Designing a small helical binder for a bacterial putative pre-16S rRNA nuclease

The chemical problem at this site is to cover a largely nonpolar, mostly helical surface while accommodating charges of both signs around it. The target is a bacterial putative pre-16S rRNA nuclease, and the binder has 67 residues in three helices. All structures and effects on binding here are computed, not measured.

Target sequence: MGRILGVDPGRRRVGLALSDEAEGRMALPFATVDRGRDDAKAAEKVRVALAGQPVQTAVVGLPLRLDGSEGEAARRARRFGEALRAALGVDIVYWDERLTTVSAERGLRAMGVRGQAQRRVVDQAAAALILQGWLDAERFRRERESEADGGPLEGGAGWPGRSEARASEASDGPGAGGPDGDGREGEGP

Starting binder: DDEDEDKLIEMAVLAIILAIQLKRGRKSRTTRKYMKKLEKLAKKHPKLAKKVKKFVKEFLEKEEKAQ

Here is the predicted structure of the unmutated complex.
Amino acid sequence: MGRILGVDPGRRRVGLALSDEAEGRMALPFATVDRGRDDAKAAEKVRVALAGQPVQTAVVGLPLRLDGSEGEAARRARRFGEALRAALGVDIVYWDERLTTVSAERGLRAMGVRGQAQRRVVDQAAAALILQGWLDAERFRRERESEADGGPLEGGAGWPGRSEARASEASDGPGAGGPDGDGREGEGP
Amino acid sequence: DDEDEDKLIEMAVLAIILAIQLKRGRKSRTTRKYMKKLEKLAKKHPKLAKKVKKFVKEFLEKEEKAQ
């Protein structure tokens, strides 16, 4: 029903992204807010920036160490996510962002994007990449559930290598089973 | 002016997202949607589009070298 919010809870600033209003499959840059020293006040700034837009879920980046363990950065991200839960009243999803580094400073400067504008670009790009990763994974999960409706498995029974193009090709089957289950061999060709 | 800066920021963010998706080999419907959105903005802002296209090309070249 509502949109999905992507959140990069940086040390000094919070980058924000929103799922698109059409199919909700594309993360779009939204805003950057100052984090300051008080996560409840920063989360309130996020609520104000949303300006009454309906949000059902916030996907908060979780900066794990490369070995998958949580350090201080991950704990800081969880504190901000819980502040968001309190301020927005929405579900919070913590999403692994170990490889969501945006390093573009030289190119941005060459374009004339510098100072605060550069920071806004990097923050919002990071938030959008976090959100897009979750949106892609959620879409694959839904496709696996749809394919599994004709079989015994649920949850983690997905196909390796499922592509988004295959999902769209499977949209029109009359029914052998499942929502697209005509004689078109399900998710196939 | 400030509106031009905001549009440049929006285009730069979209360009970064597109470039990373392409680097990861994601030639998906979603990647094509980012490309189409960026192209629409580029038509509306041709001077900004020149800057952004140069940025994307250089960004992708650096990402290849860093692999």

At the start, the binder's first helix lays Ile9, Val13, Ile17 and Ile20 along the target's Val121, Ala125, Ala128 and Leu129. Its second helix places Tyr34 against the target's Met26, and its third contributes Phe55 and Phe59. Each trial mutates the best design so far and is compared with it.

Trial 1, p.Arg26Ile, is predicted to weaken binding. The binder's loop residue Arg26 forms a salt bridge with the target's Asp136, which uncharged isoleucine only grazes. The binder also shifts, and its Lys33 loses a salt bridge to the target's Glu23. Leaving the aspartate without its partner is a plausible cause.

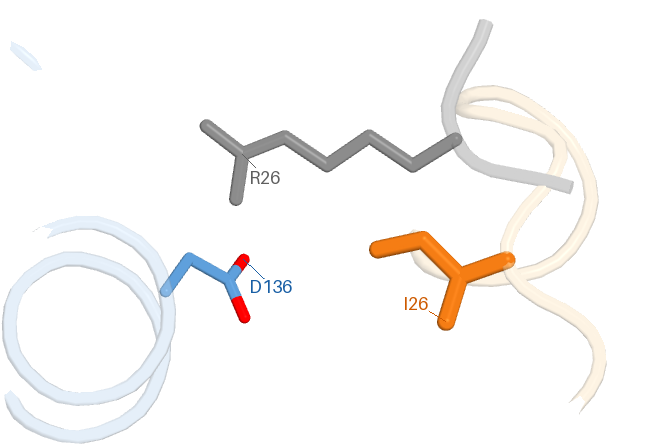
Close-up of p.Arg26Ile near Asp136, with the old side chain gray, the new one orange and target residues blue. These views use one predicted model apiece and draw its polar contacts as dashes; the discussion ignores those that don't recur across predictions.

Trial 2, p.Ile9Asp, is computed to be strongly unfavorable. Ile9, in the first helix, rests against the target's Arg120 and Val121, and with aspartate the binder has no reliable placement. Despite the nearby arginine, this position probably needs a nonpolar group to cover the valine.

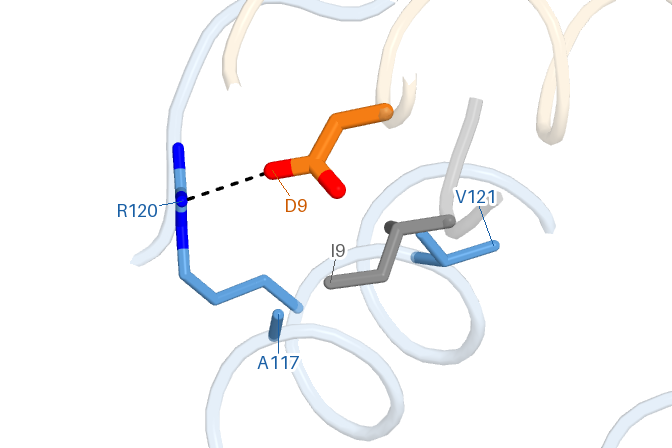
Position 9 in p.Ile9Asp, with the target's Ala117, Arg120 and Val121.

In trial 3, p.Ile9Leu, predicted affinity is much lower. Again no dependable complex emerges. Leucine is as large and greasy as isoleucine but branches farther from the backbone, which suggests that shape matters here too.

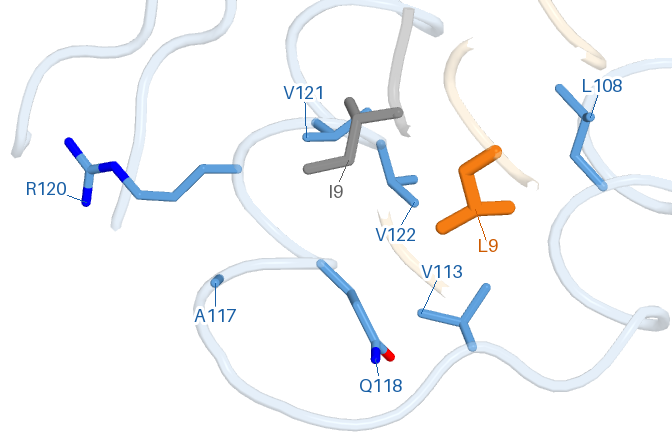
The p.Ile9Leu mutation among target residues including Leu108, Arg120 and Val121.

Trial 4 combines p.Lys23Tyr with p.Phe55Leu and is predicted to strengthen binding. Position 23, in the first helix, has no lasting target contact either way, and the smaller Leu55 gives up the phenylalanine's contacts with the target's Leu108 and Met111. Elsewhere, the binder's Arg29 gains a salt bridge to the target's Glu23, and its Thr30 a hydrogen bond to the target's Arg25. The benefit may therefore be indirect, and neither mutation can be credited alone. Both are carried forward.

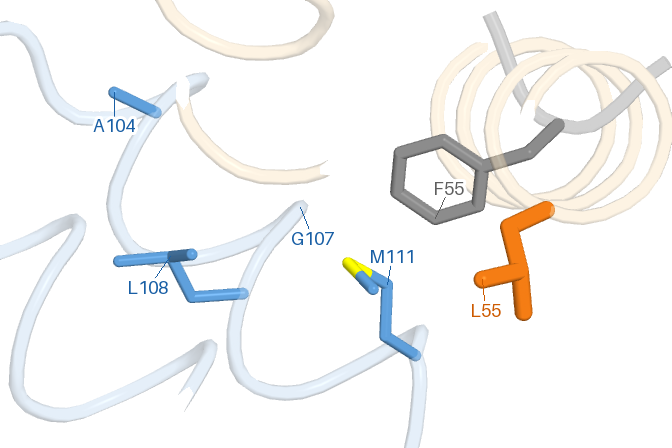
The p.Phe55Leu mutation beside the target's Ala104, Gly107, Leu108 and Met111.

For trial 5, p.Glu5Arg with p.Tyr34Val, predicted affinity is far lower. The binder's Glu5 pairs with the target's Arg120, so arginine would bring like charges together. Tyr34 lies against the target's Met26 and Gln132 and hydrogen bonds to Gln132 and the Ala27 backbone, a role that short, nonpolar valine cannot fill. Either change could explain why the binder no longer docks convincingly.

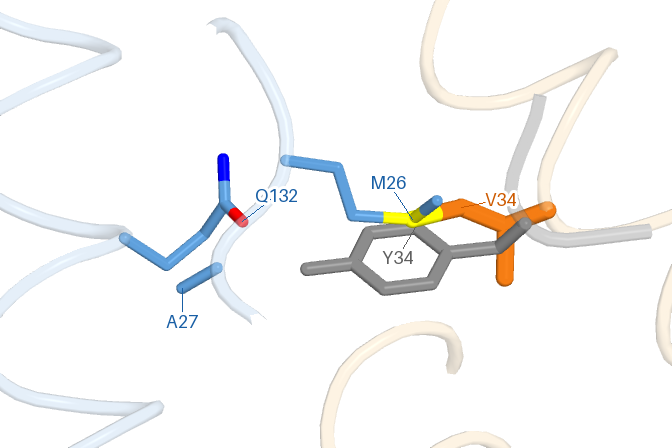
The p.Tyr34Val mutation with the target's Met26, Ala27 and Gln132.

Trial 6 pairs p.Arg26Ile with p.Glu58Asp and is computed to be unfavorable. The salt bridge to the target's Asp136 disappears, and the second helix loses contacts with the target's Arg25. Position 58, in the third helix, has no consistent partner before or after, so together with trial 1 this points toward the lost arginine.

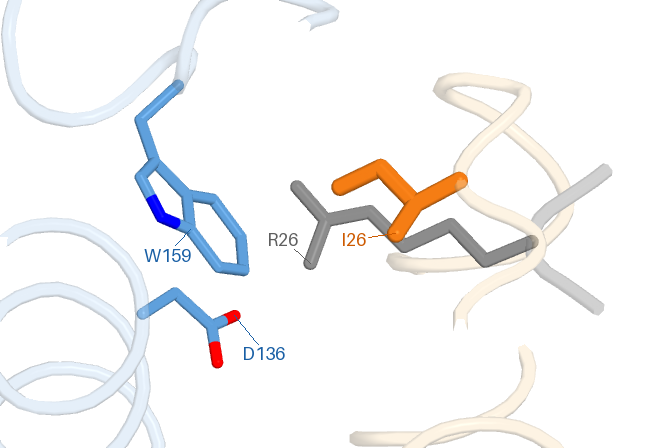
The p.Arg26Ile mutation with the target's Asp136 and Trp159.

Trial 7, p.Arg29Tyr with p.Thr30Gln, is predicted to weaken binding severely. These second-helix neighbors supply the salt bridge to the target's Glu23 and the hydrogen bond to its Arg25. Tyrosine removes the charge and glutamine moves the polar group outward, but with no trustworthy bound structure their effects cannot be separated.

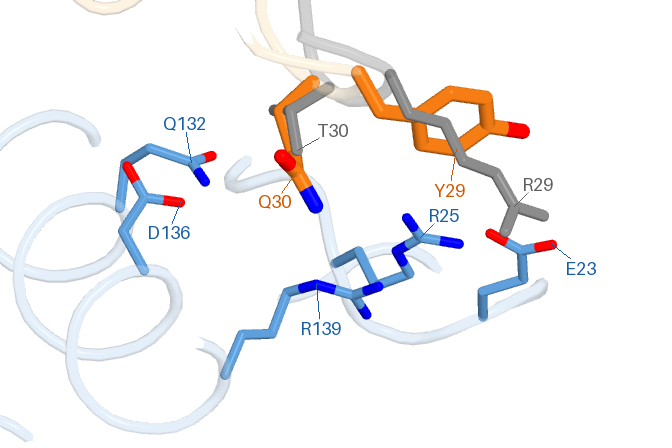
The p.Arg29Tyr and p.Thr30Gln mutations near the target's Glu23, Arg25 and Gln132.

Trial 8, p.Ala12Phe with p.Tyr34Phe, is computed to be highly unfavorable. The binder's small Ala12 sits against the target's Val121, where a ring may crowd the interface. Phe34 keeps its ring but lacks the hydroxyl for hydrogen bonding. The binder's placement becomes uncertain, and either mutation could contribute.

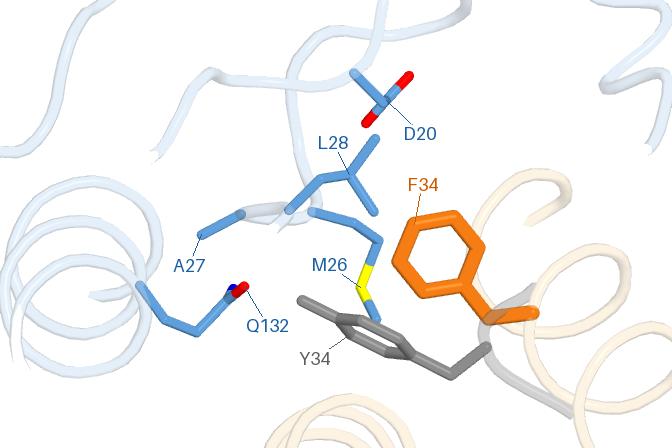
The p.Tyr34Phe mutation near the target's Met26, Ala27 and Gln132.

With p.Gln21Arg in trial 9, predicted affinity is higher. Gln21, in the first helix, only brushes the target's Gln132 and Asp136, whereas arginine forms salt bridges with Asp136 and Glu154. The binder's Ile17 also gains contact with the target's Leu129. A longer, positive side chain appears to suit this acidic spot, and the mutation is kept.

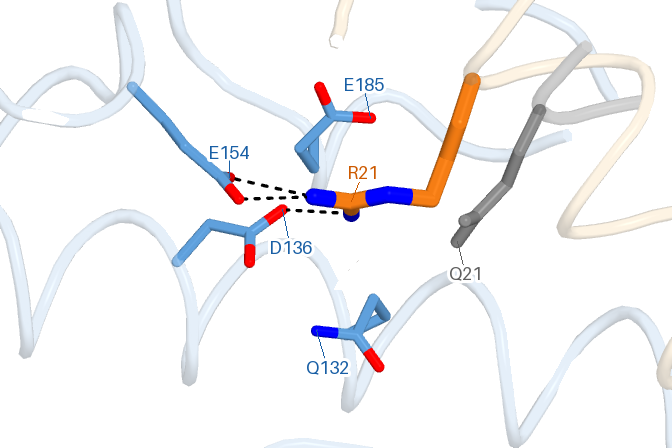
The p.Gln21Arg mutation with the target's Gln132, Asp136 and Glu154.

Trial 10 tests p.Ala12Phe alone, and it is computed to be unfavorable. The ring reaches beyond the target's Val121 to Leu108 and Met111, but the binder moves and picks up contacts with the target's Leu153 and Trp159. More contact need not mean a better fit, and the bulk probably disturbs how the first helix sits.

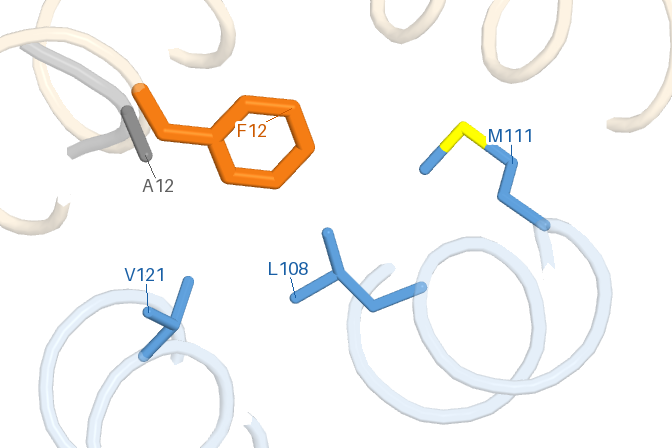
The p.Ala12Phe mutation near the target's Leu108, Met111 and Val121, with the old binder laid onto the new pose.

Trial 11, p.Tyr34Gln with p.Leu55Lys, is predicted to weaken binding greatly. Glutamine can hydrogen bond but offers no ring to the target's Met26. Leu55 touches the target's Met111 in the best design so far, and lysine would put a charge beside that nonpolar residue. No credible complex remains to tell these losses apart.

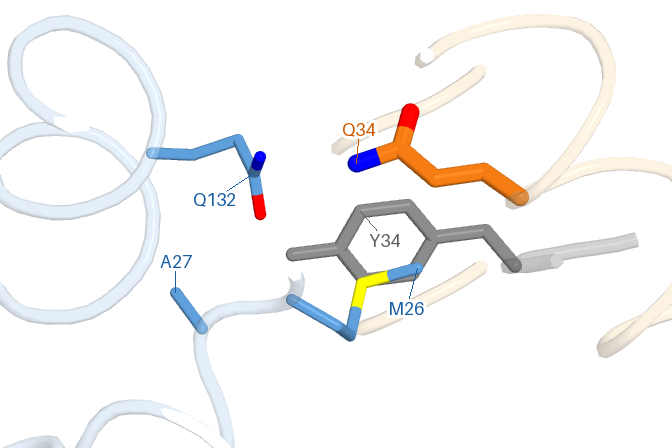
The p.Tyr34Gln mutation beside the target's Met26, Ala27 and Gln132.

In trial 12, p.Arg24Ser with p.Arg26Gln, predicted affinity is essentially unchanged. The binder's Arg24 only skims the target's Leu99, and serine loses little. Arg26 now merely grazes the target's Glu154 and Gly155, while glutamine grazes Asp136. The contrast with trials 1 and 6 may arise because Arg21 now pairs with Asp136, or because glutamine suits the loop better than isoleucine. Neither mutation is kept.

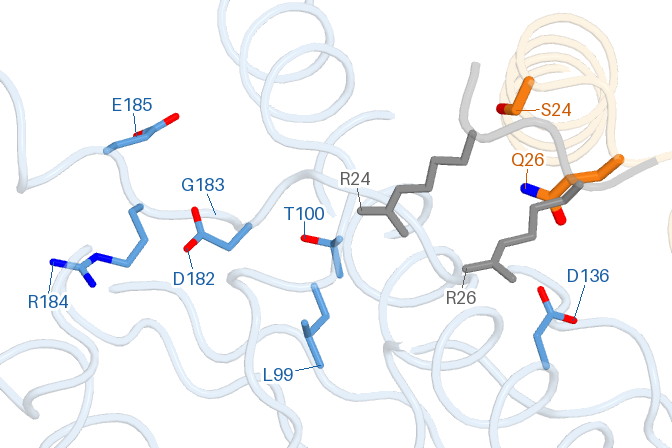
The p.Arg24Ser and p.Arg26Gln mutations with target residues including Leu99, Thr100 and Asp136.

Trial 13, p.Thr30Gln with p.Glu58Leu, is computed to be very unfavorable. Gln30 trades the threonine's hydrogen bond to the target's Arg25 for glancing contacts, and the binder's Arg29 and Lys33 stop resting against that arginine. Position 58 just brushes the target's Ala110 either way. Since trial 7 also contains it, Gln30 is the likelier cause, though it is never tested alone.

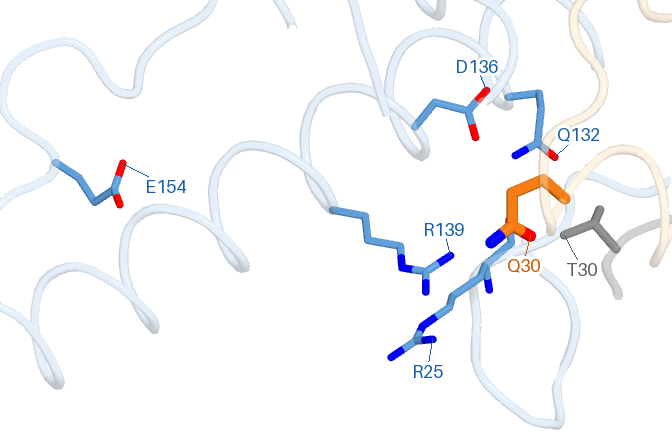
The p.Thr30Gln mutation near the target's Arg25, Gln132, Asp136 and Arg139.

Trial 14, p.Lys54Leu, is computed to be about neutral. Neither side chain at this third-helix position keeps contact with the target, so the added hydrophobicity presumably has nothing to cover. Lys54 stays.

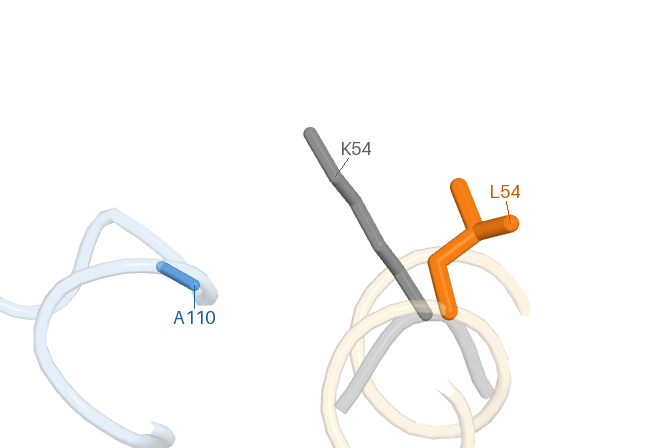
The p.Lys54Leu mutation shown with the target's Ala110.

For trial 15, p.Asp6Glu with p.Glu10Val, predicted affinity is sharply lower. Glu6 keeps the aspartate's charge but loses its salt bridge to the target's Arg120, while Val10 still touches the target's Pro29 as the glutamate does. The binder repositions, and its Val13 leaves the target's Val121. Side-chain length at position 6 may matter, although Val10 could share the blame.

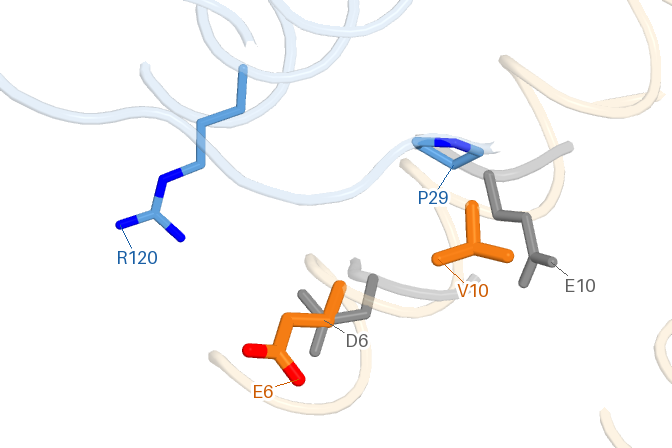
The p.Asp6Glu and p.Glu10Val mutations with the target's Pro29 and Arg120.

Trial 16, p.Arg21Lys with p.Arg29Met, leaves predicted affinity about the same. Lys21 preserves the salt bridge to the target's Asp136, though not to Glu154. Met29 gives up the bridge to the target's Glu23 but also removes a positive charge from beside its Arg25. The binder settles differently, losing Thr30's hydrogen bond and gaining contacts with the target's Ala104 and Met111. These changes may offset one another, and neither mutation is retained.

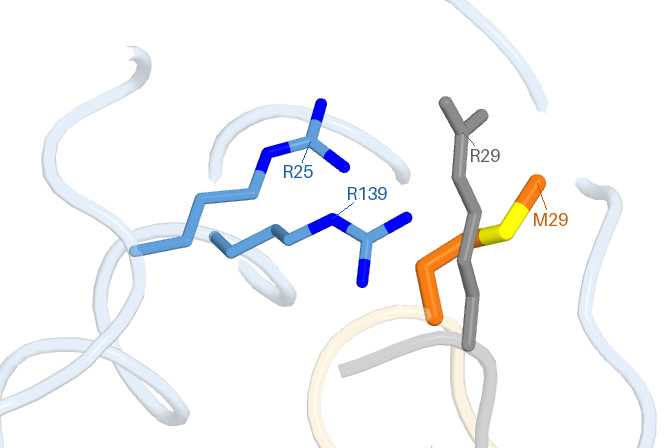
The p.Arg29Met mutation near the target's Arg25 and Arg139, with the old binder laid onto the new pose.

Trial 17, p.Leu48Gln with p.Lys62Gln, is predicted to strengthen binding. Both lie in the third helix, and position 48 stays clear of the target. Gln62 rests against the target's Ala110, where lysine has no regular contact. As the binder shifts, its Phe59 gains the target's Leu108 and its Leu55 leaves Met111. A neutral residue may let this helix settle better, but the mutations are not tested separately. Both are kept.

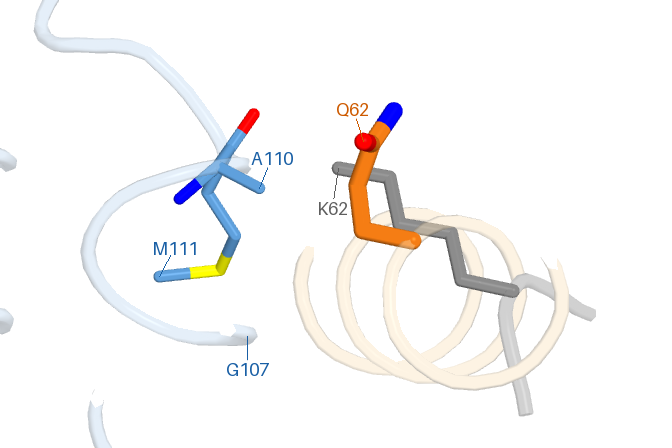
The p.Lys62Gln mutation with the target's Gly107, Ala110 and Met111.

The best design overall carries p.Gln21Arg, p.Lys23Tyr, p.Leu48Gln, p.Phe55Leu and p.Lys62Gln. Its predicted affinity is much higher than that of the starting binder, and its interface is modelled with confidence.

Final binder: DDEDEDKLIEMAVLAIILAIRLYRGRKSRTTRKYMKKLEKLAKKHPKQAKKVKKLVKEFLEQEEKAQ

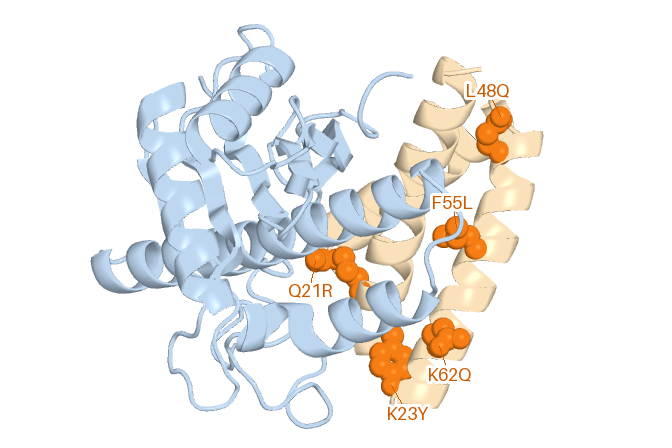
The whole final complex, with the target pale blue, the binder pale orange and side chains that differ from the start as orange spheres.

The predictions favor a closely fitted nonpolar face on the first helix, with isoleucine at position 9 and small alanine at 12 against the target's Val121. The binder's Val13, Ile17 and Ile20 extend that face, and its Phe59 covers the target's Leu108 and Met111, although none of these four is varied. Around the edges, the favored arrangement has the binder's Glu5 and Asp6 facing the target's Arg120, and a positive residue at 21 facing its Asp136. The binder's Thr30 and Tyr34 appear to hold the region around the target's Arg25 and Met26, and neutral Gln62 fits beside its Ala110, though this evidence comes from paired mutations.

The predictions argue against aspartate or even leucine at binder position 9, a bulky ring at 12, and isoleucine at 26, at least when position 21 is uncharged. Every design replacing Thr30 or Tyr34 is computed to bind far more weakly, so both are best left in place.